# Nanobody mutations against a Strongyloidea nuclear receptor domain-containing protein

The target was a nuclear receptor domain-containing protein from Strongyloidea.

Target sequence, possibly a single domain: MNRSSPATMNIITAAELKNEDHRCLVCGAQATGFHFDAQSCSACAAFFRRTVSLKKKFICIANRSDCQVHYTMHQICRACRFEKCLKAGMNRDGMCS

Starting nanobody, numbered sequentially like the target: QVQLVESGGGVVQTGDSLMLSCTVSGHTFSTSRLGWFRQTPRKQREFVAAIFAGGGAAIYGNSVKGRFTVSRDNAKNMVYLRMNSLKPEDTAVYFCAVARRRTLGWLSEKNYAYWGQGTQVTVSS

Predicted complex (target, then binder):
């Protein structure tokens, strides 16, 4: 079907368009690379590392395990963030030597 | 070596559903990111969907969001594309692909190292 008018998009630079999918698979922030085998930001990588290393267990307060996880939120459900880390492919095996 | 074989294409009518399958041969399936692309005769391949390793997180192109679902079965080395509410605009050859390791992004053909031969989907009005 026909697409929207493109007139309002003409100020976006080519560099900005190149990076639209270089986002953390967990929270949507700028990805800094592959951490534990998943495209992610350093913050989510650190969260995953701490959670696994310290064997933390989180319970989703909403009890639906479907909370939105996004870097712009003031409060992020830790249980849902960890689940997204696993779904993005973060791998506990990288924690062993 | 990684090999990909798509199946499940065919001729359907507007509004129908169809499920495509892709069998992936290789030792790295469970850790691989996979994508679906489609191509019409006059255009480059269009990103349709990607599914990531682990629990199967997925990302969809805007034209198929809400209608298509990608899933994977790591035990069978298969990835699936369920297509609901099909439209004539969905007519294309559909390809599955395995992403290059450690390459950021999912939208470009250049993000993918191995490709299937494709399966035709034709949606009649």
């Amino acid at each position: 079907m026909n697409r929207s008018s493109p007139a309002t998009m003409n100020i976006i630079t080519a560099a900005e368009l190149k990076n639209e999918d270089h986002r953390c698979l967990v929270c949507g922030a700028q990805a800094t690379g592959f951490h534990f085998d998943a495209q992610s930001c350093s913050a989510c990588a650190a969260f995953f590392r701490r959670t696994v290393s310290l064997k933390k267990k989180f319970i989703c307060i909403a009890n639906r395990s479907d909370c939105q996880v996004h870097y712009t939120m003031h409060q992020i459900c830790r249980a849902c963030r960890f689940e997204k880390c696993l779904k993005a492919g973060m791998n506990r095996d990288g924690m062993c030597s | 070596q990684v090999q990909l074989v798509e199946s499940g294409g065919g001729v359907v009518q507007t509004g129908d559903s169809l499920m495509l399958s892709c069998t992936v041969s290789g030792h790295t399936f469970s850790t691989s990111r996979l994508g679906w692309f489609r191509q019409t005769p006059r255009k480059q391949r269009e990103f349709v969907a990607a599914i990531f390793a682990g629990g199967g997180a997925a990302i969809y192109g805007n034209s198929v969001k809400g209608r298509f679902t990608v899933s994977r079965d790591n035990a069978k080395n298969m990835v699936y594309l369920r297509m609901n509410s099909l439209k004539p605009e969905d007519t294309a050859v559909y390809f599955c692909a395995v992403a290059r390791r450690r390459t950021l992004g999912w939208l470009s053909e250049k993000n993918y190292a191995y490709w299937g031969q494709g399966t035709q989907v034709t949606v009649s009005s």

All structures and effects here are computational: prediction, not experiment, decided each outcome.

## CDR2 at the target's Leu25 and Leu86

The first variant was F52M+G55L. In the binder's CDR2, Phe52 rested against target Leu25, and Gly55 made a backbone-to-backbone hydrogen bond with target Leu86. The pair was expected to improve binding and became the parent, the design on which further mutations were made.

Met52 kept the Leu25 contact and also reached target Ala88, while Leu55 lost the hydrogen bond and found no stable partner. Flexible methionine may have fitted this nonpolar patch better than a rigid ring, although neither mutation was tested alone.

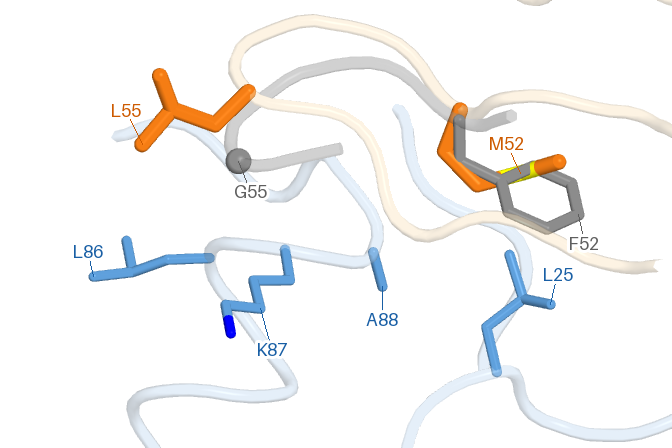
F52M+G55L near target Leu25, Leu86, Lys87 and Ala88, with old side chains in gray, new ones in orange and target residues in blue. Throughout, dashed lines are the polar contacts of just the one model drawn; the text goes by what most predictions agree on, which may be fewer bonds.

## CDR1 and CDR3 around the target's Phe34

R33K+G105P changed CDR1 Arg33, which lay against target Phe34, and CDR3 Gly105, whose backbone hydrogen-bonded to target Gln39. Introduced into the binder, the pair gave a severely compromised predicted affinity.

The variant could not be placed reliably on the target. Proline restricts the backbone and has no amide hydrogen, while lysine lacks arginine's flat guanidinium group for stacking on a ring. Either change could have been responsible.

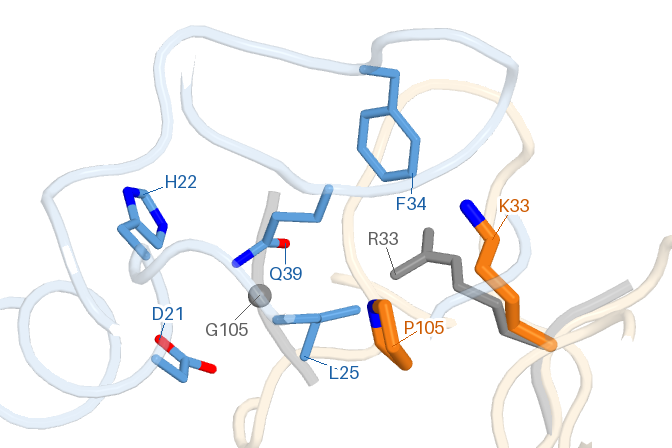
R33K+G105P laid onto the parent's pose, near target Asp21, His22, Leu25, Phe34 and Gln39.

R102P+T103S altered two CDR3 neighbors. In the parent, Arg102 leaned on target Phe34, hydrogen-bonded to its backbone and formed a salt bridge with target Asp37. Thr103 only grazed target Phe34 and Gln39. In predicted standing, the variant fell far below the parent.

No dependable binding mode emerged. Proline could supply neither arginine's charge nor its hydrogen-bond donors, which made R102P the likelier cause.

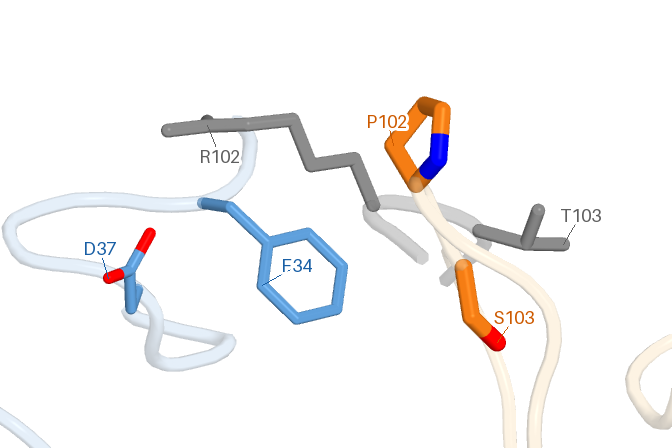
R102P+T103S superimposed on the parent's pose, beside target Phe34 and Asp37.

L104Q replaced a CDR3 leucine nestled among target His22, Gly33, Phe34 and Gln39. The mutation was expected to weaken binding greatly.

The modelled complex became uncertain. Glutamine is close to leucine in size, so the likely difficulty was its polar amide, which is costly to bury without suitable hydrogen-bond partners.

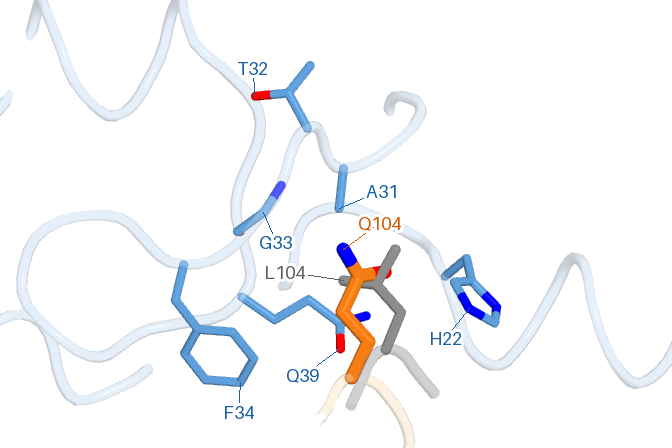
L104Q among target His22, Gly33, Phe34 and Gln39.

L104Y put an aromatic ring in place of the same leucine, facing the same target residues. Introduced into the binder, it left predicted affinity badly compromised.

Again there was no trustworthy pose. Tyrosine offers plenty of nonpolar surface but is larger, flatter and tipped with a hydroxyl. Together, the two variants suggested a site that needed a compact, nonpolar side chain.

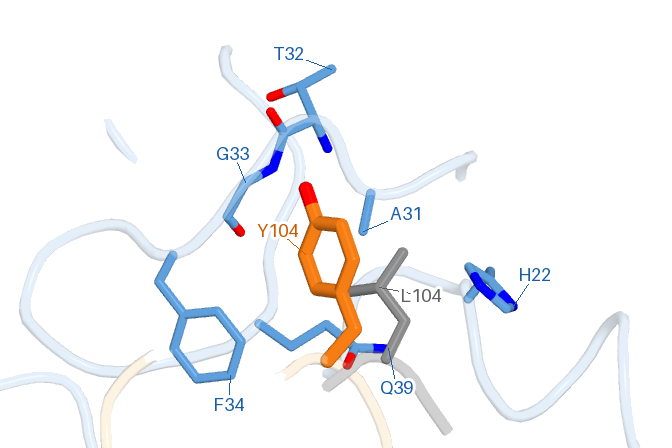
L104Y beside target His22, Gly33, Phe34 and Gln39.

## The Asp21 and Leu25 side of the interface

M52L+W106K changed both binder residues that packed on target Leu25. Met52 also touched target Ala88, while CDR3 Trp106 lay against target Asp21 and hydrogen-bonded to it through the backbone. The variant was predicted to underperform the parent by a wide margin.

Its position on the target was unresolved. Lysine might seem a good partner for Asp21, but it could not reproduce tryptophan's broad surface. That loss was a plausible cause, though branching at position 52 may also have mattered.

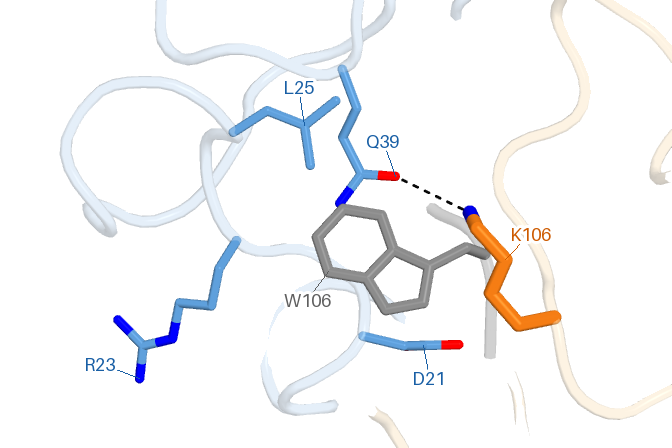
W106K near target Asp21, Arg23, Leu25 and Gln39.

K110E reversed the charge of a CDR3 lysine that had no lasting contact with the target. It was expected to leave binding essentially as it was.

Glu110 also stayed clear of the target, which probably explained why either charge was acceptable. The parent kept Lys110.

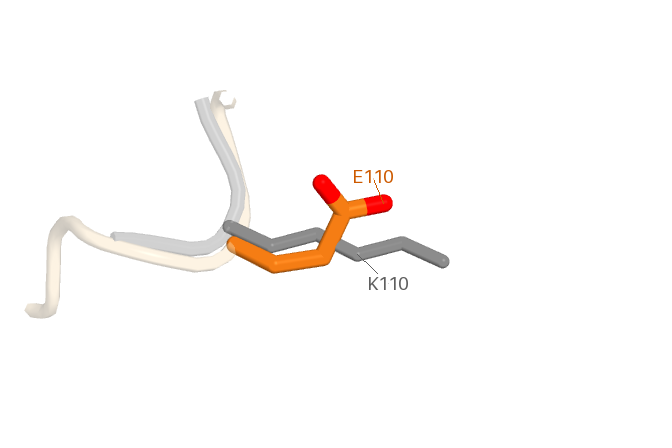
K110E, with no target residue close enough to be drawn.

A57L enlarged a CDR2 alanine that touched target Lys87 and shared a backbone-to-backbone hydrogen bond with it. Introduced into the binder, A57L gave an improved predicted affinity, and this variant became the parent.

Leu57 preserved both interactions and extended to target Leu25. Elsewhere, binder Gly105 gained a backbone-to-backbone hydrogen bond with target Asp21. The longer side chain probably filled nonpolar space that alanine had left open, and as a single mutation it could be credited with the gain.

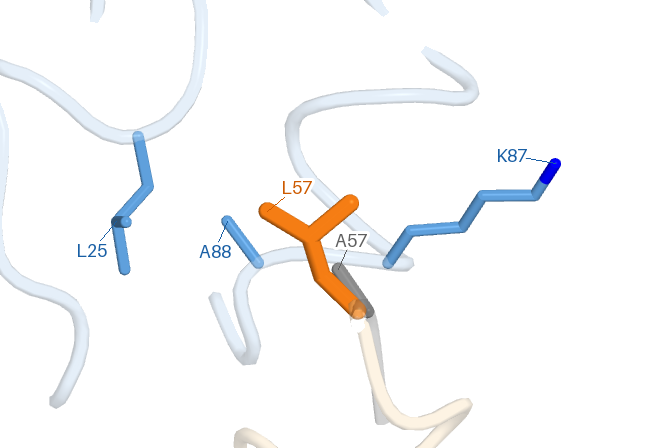
A57L beside target Leu25, Lys87 and Ala88.

## The Phe34 and Lys87 patches

R33D+R102T+L104V changed three binder residues gathered around target Phe34. Arg33 packed on it, Arg102 engaged both it and target Asp37, and Leu104 filled the site beside target His22. Against the parent, the variant's predicted standing was far lower.

No convincing complex was obtained. The variant gave up two long, positive side chains near an acidic target residue and shortened the leucine, so several losses may have added up.

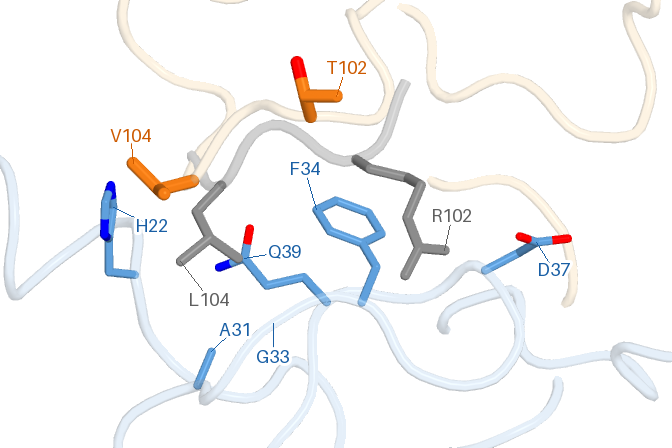
R102T and L104V placed on the parent's pose, with target His22, Gly33, Phe34, Asp37 and Gln39.

G56I+L57F+N111F added bulk at three positions. Binder Gly56 brushed target Lys87, Leu57 sat against target Leu25 and Lys87, and CDR3 Asn111 just reached target Asp21. The combination was expected to weaken binding sharply.

The binder no longer had a well-defined pose. Isoleucine may have strained a turn that relied on glycine's flexibility, or either phenylalanine may have crowded its surroundings.

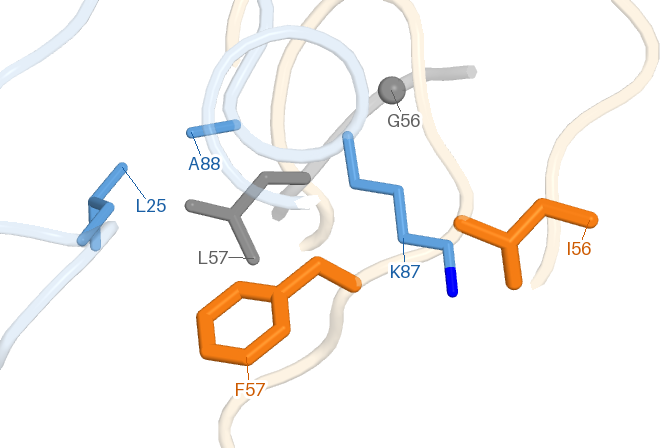
G56I and L57F near target Leu25, Lys87 and Ala88.

L55A+L104R+N111L came next. Binder Leu55 by now rested on target Leu86 and Lys87, Leu104 occupied its site by target His22 and Phe34, and Asn111 skimmed target Asp21. Introduced together, the mutations gave a heavily compromised predicted affinity.

The arrangement of the two chains was uncertain. A long, charged arginine at 104 probably fitted poorly, in keeping with the glutamine and tyrosine results, while alanine at 55 offered less surface for packing.

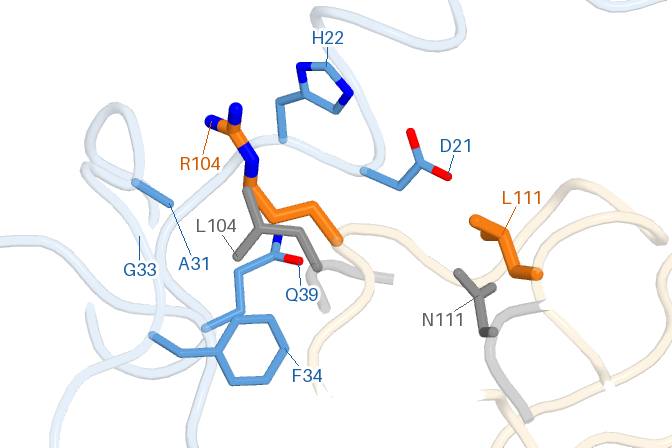
L104R and N111L near target Asp21, His22, Phe34 and Gln39.

L55H+L57R+G105A replaced the two CDR2 leucines flanking target Lys87, along with Gly105, whose backbone bonded to target Asp21 and Gln39. The variant was predicted to trail the parent badly.

It yielded no reliable pose. Polar side chains may have spoiled the leucines' packing, with arginine also bringing positive charge near Lys87. Even alanine's methyl group could have disturbed the CDR3 backbone, but these effects could not be separated.

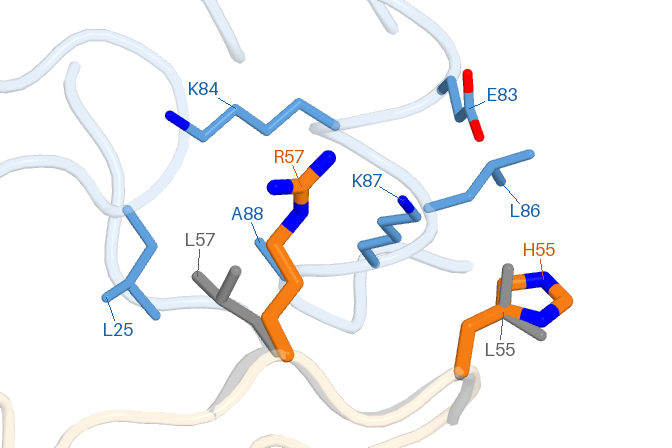
L55H and L57R overlaid on the parent's pose, near target Leu25, Glu83, Leu86 and Lys87.

R33Y+L57I+L104G involved all three binder loops: Arg33 on target Phe34, Leu57 on target Leu25 and Lys87, and Leu104 between target His22, Gly33, Phe34 and Gln39. It was expected to weaken binding substantially.

No binding mode could be assigned with confidence. Removing the side chain at 104 presumably emptied an important site, so the result said little about tyrosine at 33 or isoleucine at 57.

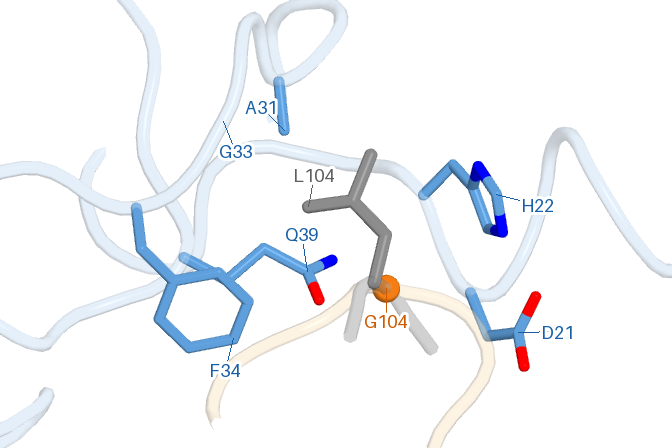
L104G set onto the parent's pose, near target His22, Gly33, Phe34 and Gln39.

## The rim near Gly89 and Asp37

A53P+R101Y+T103I changed peripheral binder residues. CDR2 Ala53 lightly touched target Lys87 and Gly89, CDR3 Arg101 had no consistent partner, and Thr103 grazed target Phe34 and Gln39. Introduced into the binder, the trio gave an improved predicted affinity and was carried forward as the parent.

Pro53 skirted target Leu86 through Gly89, Tyr101 just reached target Asp37, and Ile103 kept threonine's faint contacts. Binder Leu55 regained the backbone hydrogen bond with target Leu86, and binder Leu107 picked up packing on target Glu20. Proline may have steadied CDR2, but the new side chains' light contacts did not clearly explain the gain.

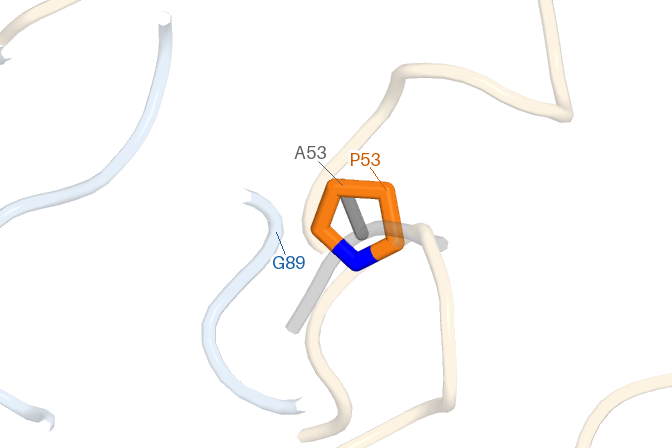
A53P beside target Gly89.

I103T restored threonine where binder Ile103 skimmed target Phe34 and Gln39. In predicted standing, the variant roughly matched the parent, which kept Ile103.

Thr103 made the same marginal contacts. The preceding gain therefore probably came from A53P, R101Y or both.

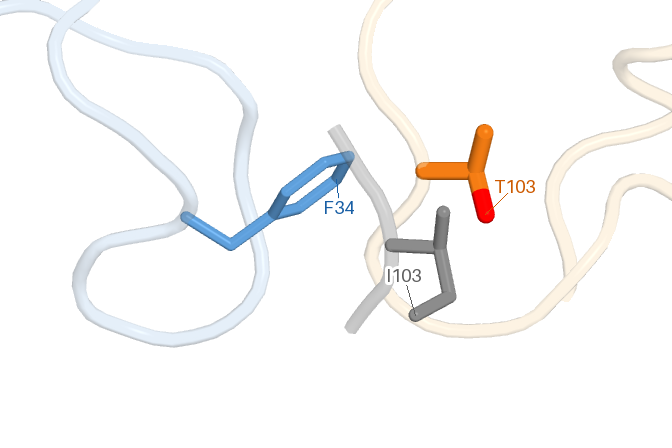
I103T beside target Phe34.

P53Y+R102G replaced binder Pro53, at the edge of target Leu86 through Gly89, and Arg102, the partner of target Phe34 and Asp37. The pair was expected to weaken binding greatly.

Tyr53 only brushed target Lys87 and Gly89. Gly102 lost the salt bridge and hydrogen bond, keeping just a trace of contact with Phe34. Binder Leu55 also lost its bond to target Leu86. Binder Tyr101 gained a hydrogen bond to Asp37, but this apparently could not offset the losses in both loops.

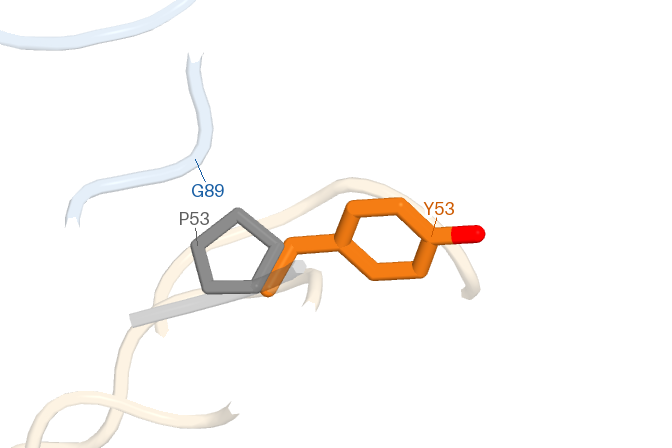
P53Y beside target Gly89.

R33H+G54L changed binder Arg33, which lay on target Phe34, and CDR2 Gly54, which barely reached target Leu86. Introduced into the binder, the pair gave a greatly compromised predicted affinity.

The pose was too uncertain to interpret. Histidine may have been too short to replace arginine, or leucine may have crowded the CDR2 turn.

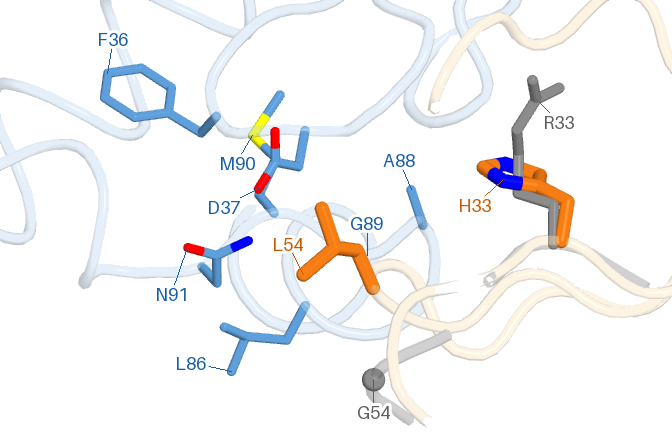
R33H+G54L laid onto the parent's pose, near target Phe36, Asp37, Leu86, Ala88 and Gly89.

## What the target wanted from a binder

The best design carried F52M+A53P+G55L+A57L+R101Y+T103I. It was predicted to bind far better than the starting nanobody, with moderate confidence in its modelled interface.

Its sequence: QVQLVESGGGVVQTGDSLMLSCTVSGHTFSTSRLGWFRQTPRKQREFVAAIMPGLGLAIYGNSVKGRFTVSRDNAKNMVYLRMNSLKPEDTAVYFCAVARYRILGWLSEKNYAYWGQGTQVTVSS

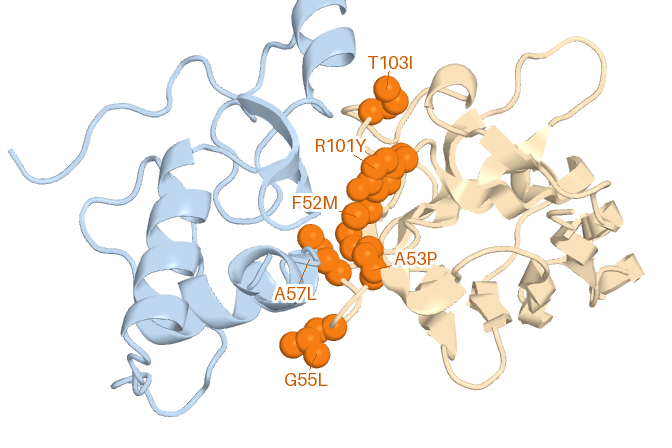
The whole final complex, with the target in pale blue, the binder in pale orange and side chains that differ from the start as orange spheres.

The predictions favored keeping the binder's CDR3 core intact. Leu104 supplied a compact, nonpolar fit among target His22, Gly33, Phe34 and Gln39. Arg102 provided reach and positive charge for target Phe34 and Asp37, supported by CDR1 Arg33 on Phe34. Binder Gly105, Trp106 and Leu107 held target Asp21 through backbone hydrogen bonds, with the tryptophan covering target Leu25 and the leucine meeting target Glu20.

In CDR2, the predictions favored aliphatic packing: Met52 on target Leu25 and Ala88, Leu55 on target Leu86 and Lys87, and Leu57 on target Leu25, Lys87 and Ala88. Both leucines also made backbone hydrogen bonds. Binder Pro53 and Tyr101 were worth retaining together, whereas positions 103 and 110 tolerated the swaps tested alone.

The clearest changes to avoid were polar or bulky replacements for binder Leu104. The predictions also disfavored every variant that replaced binder Arg33, Arg102, Trp106 or the glycines at 54, 56 and 105, although those mutations were only tested in combinations.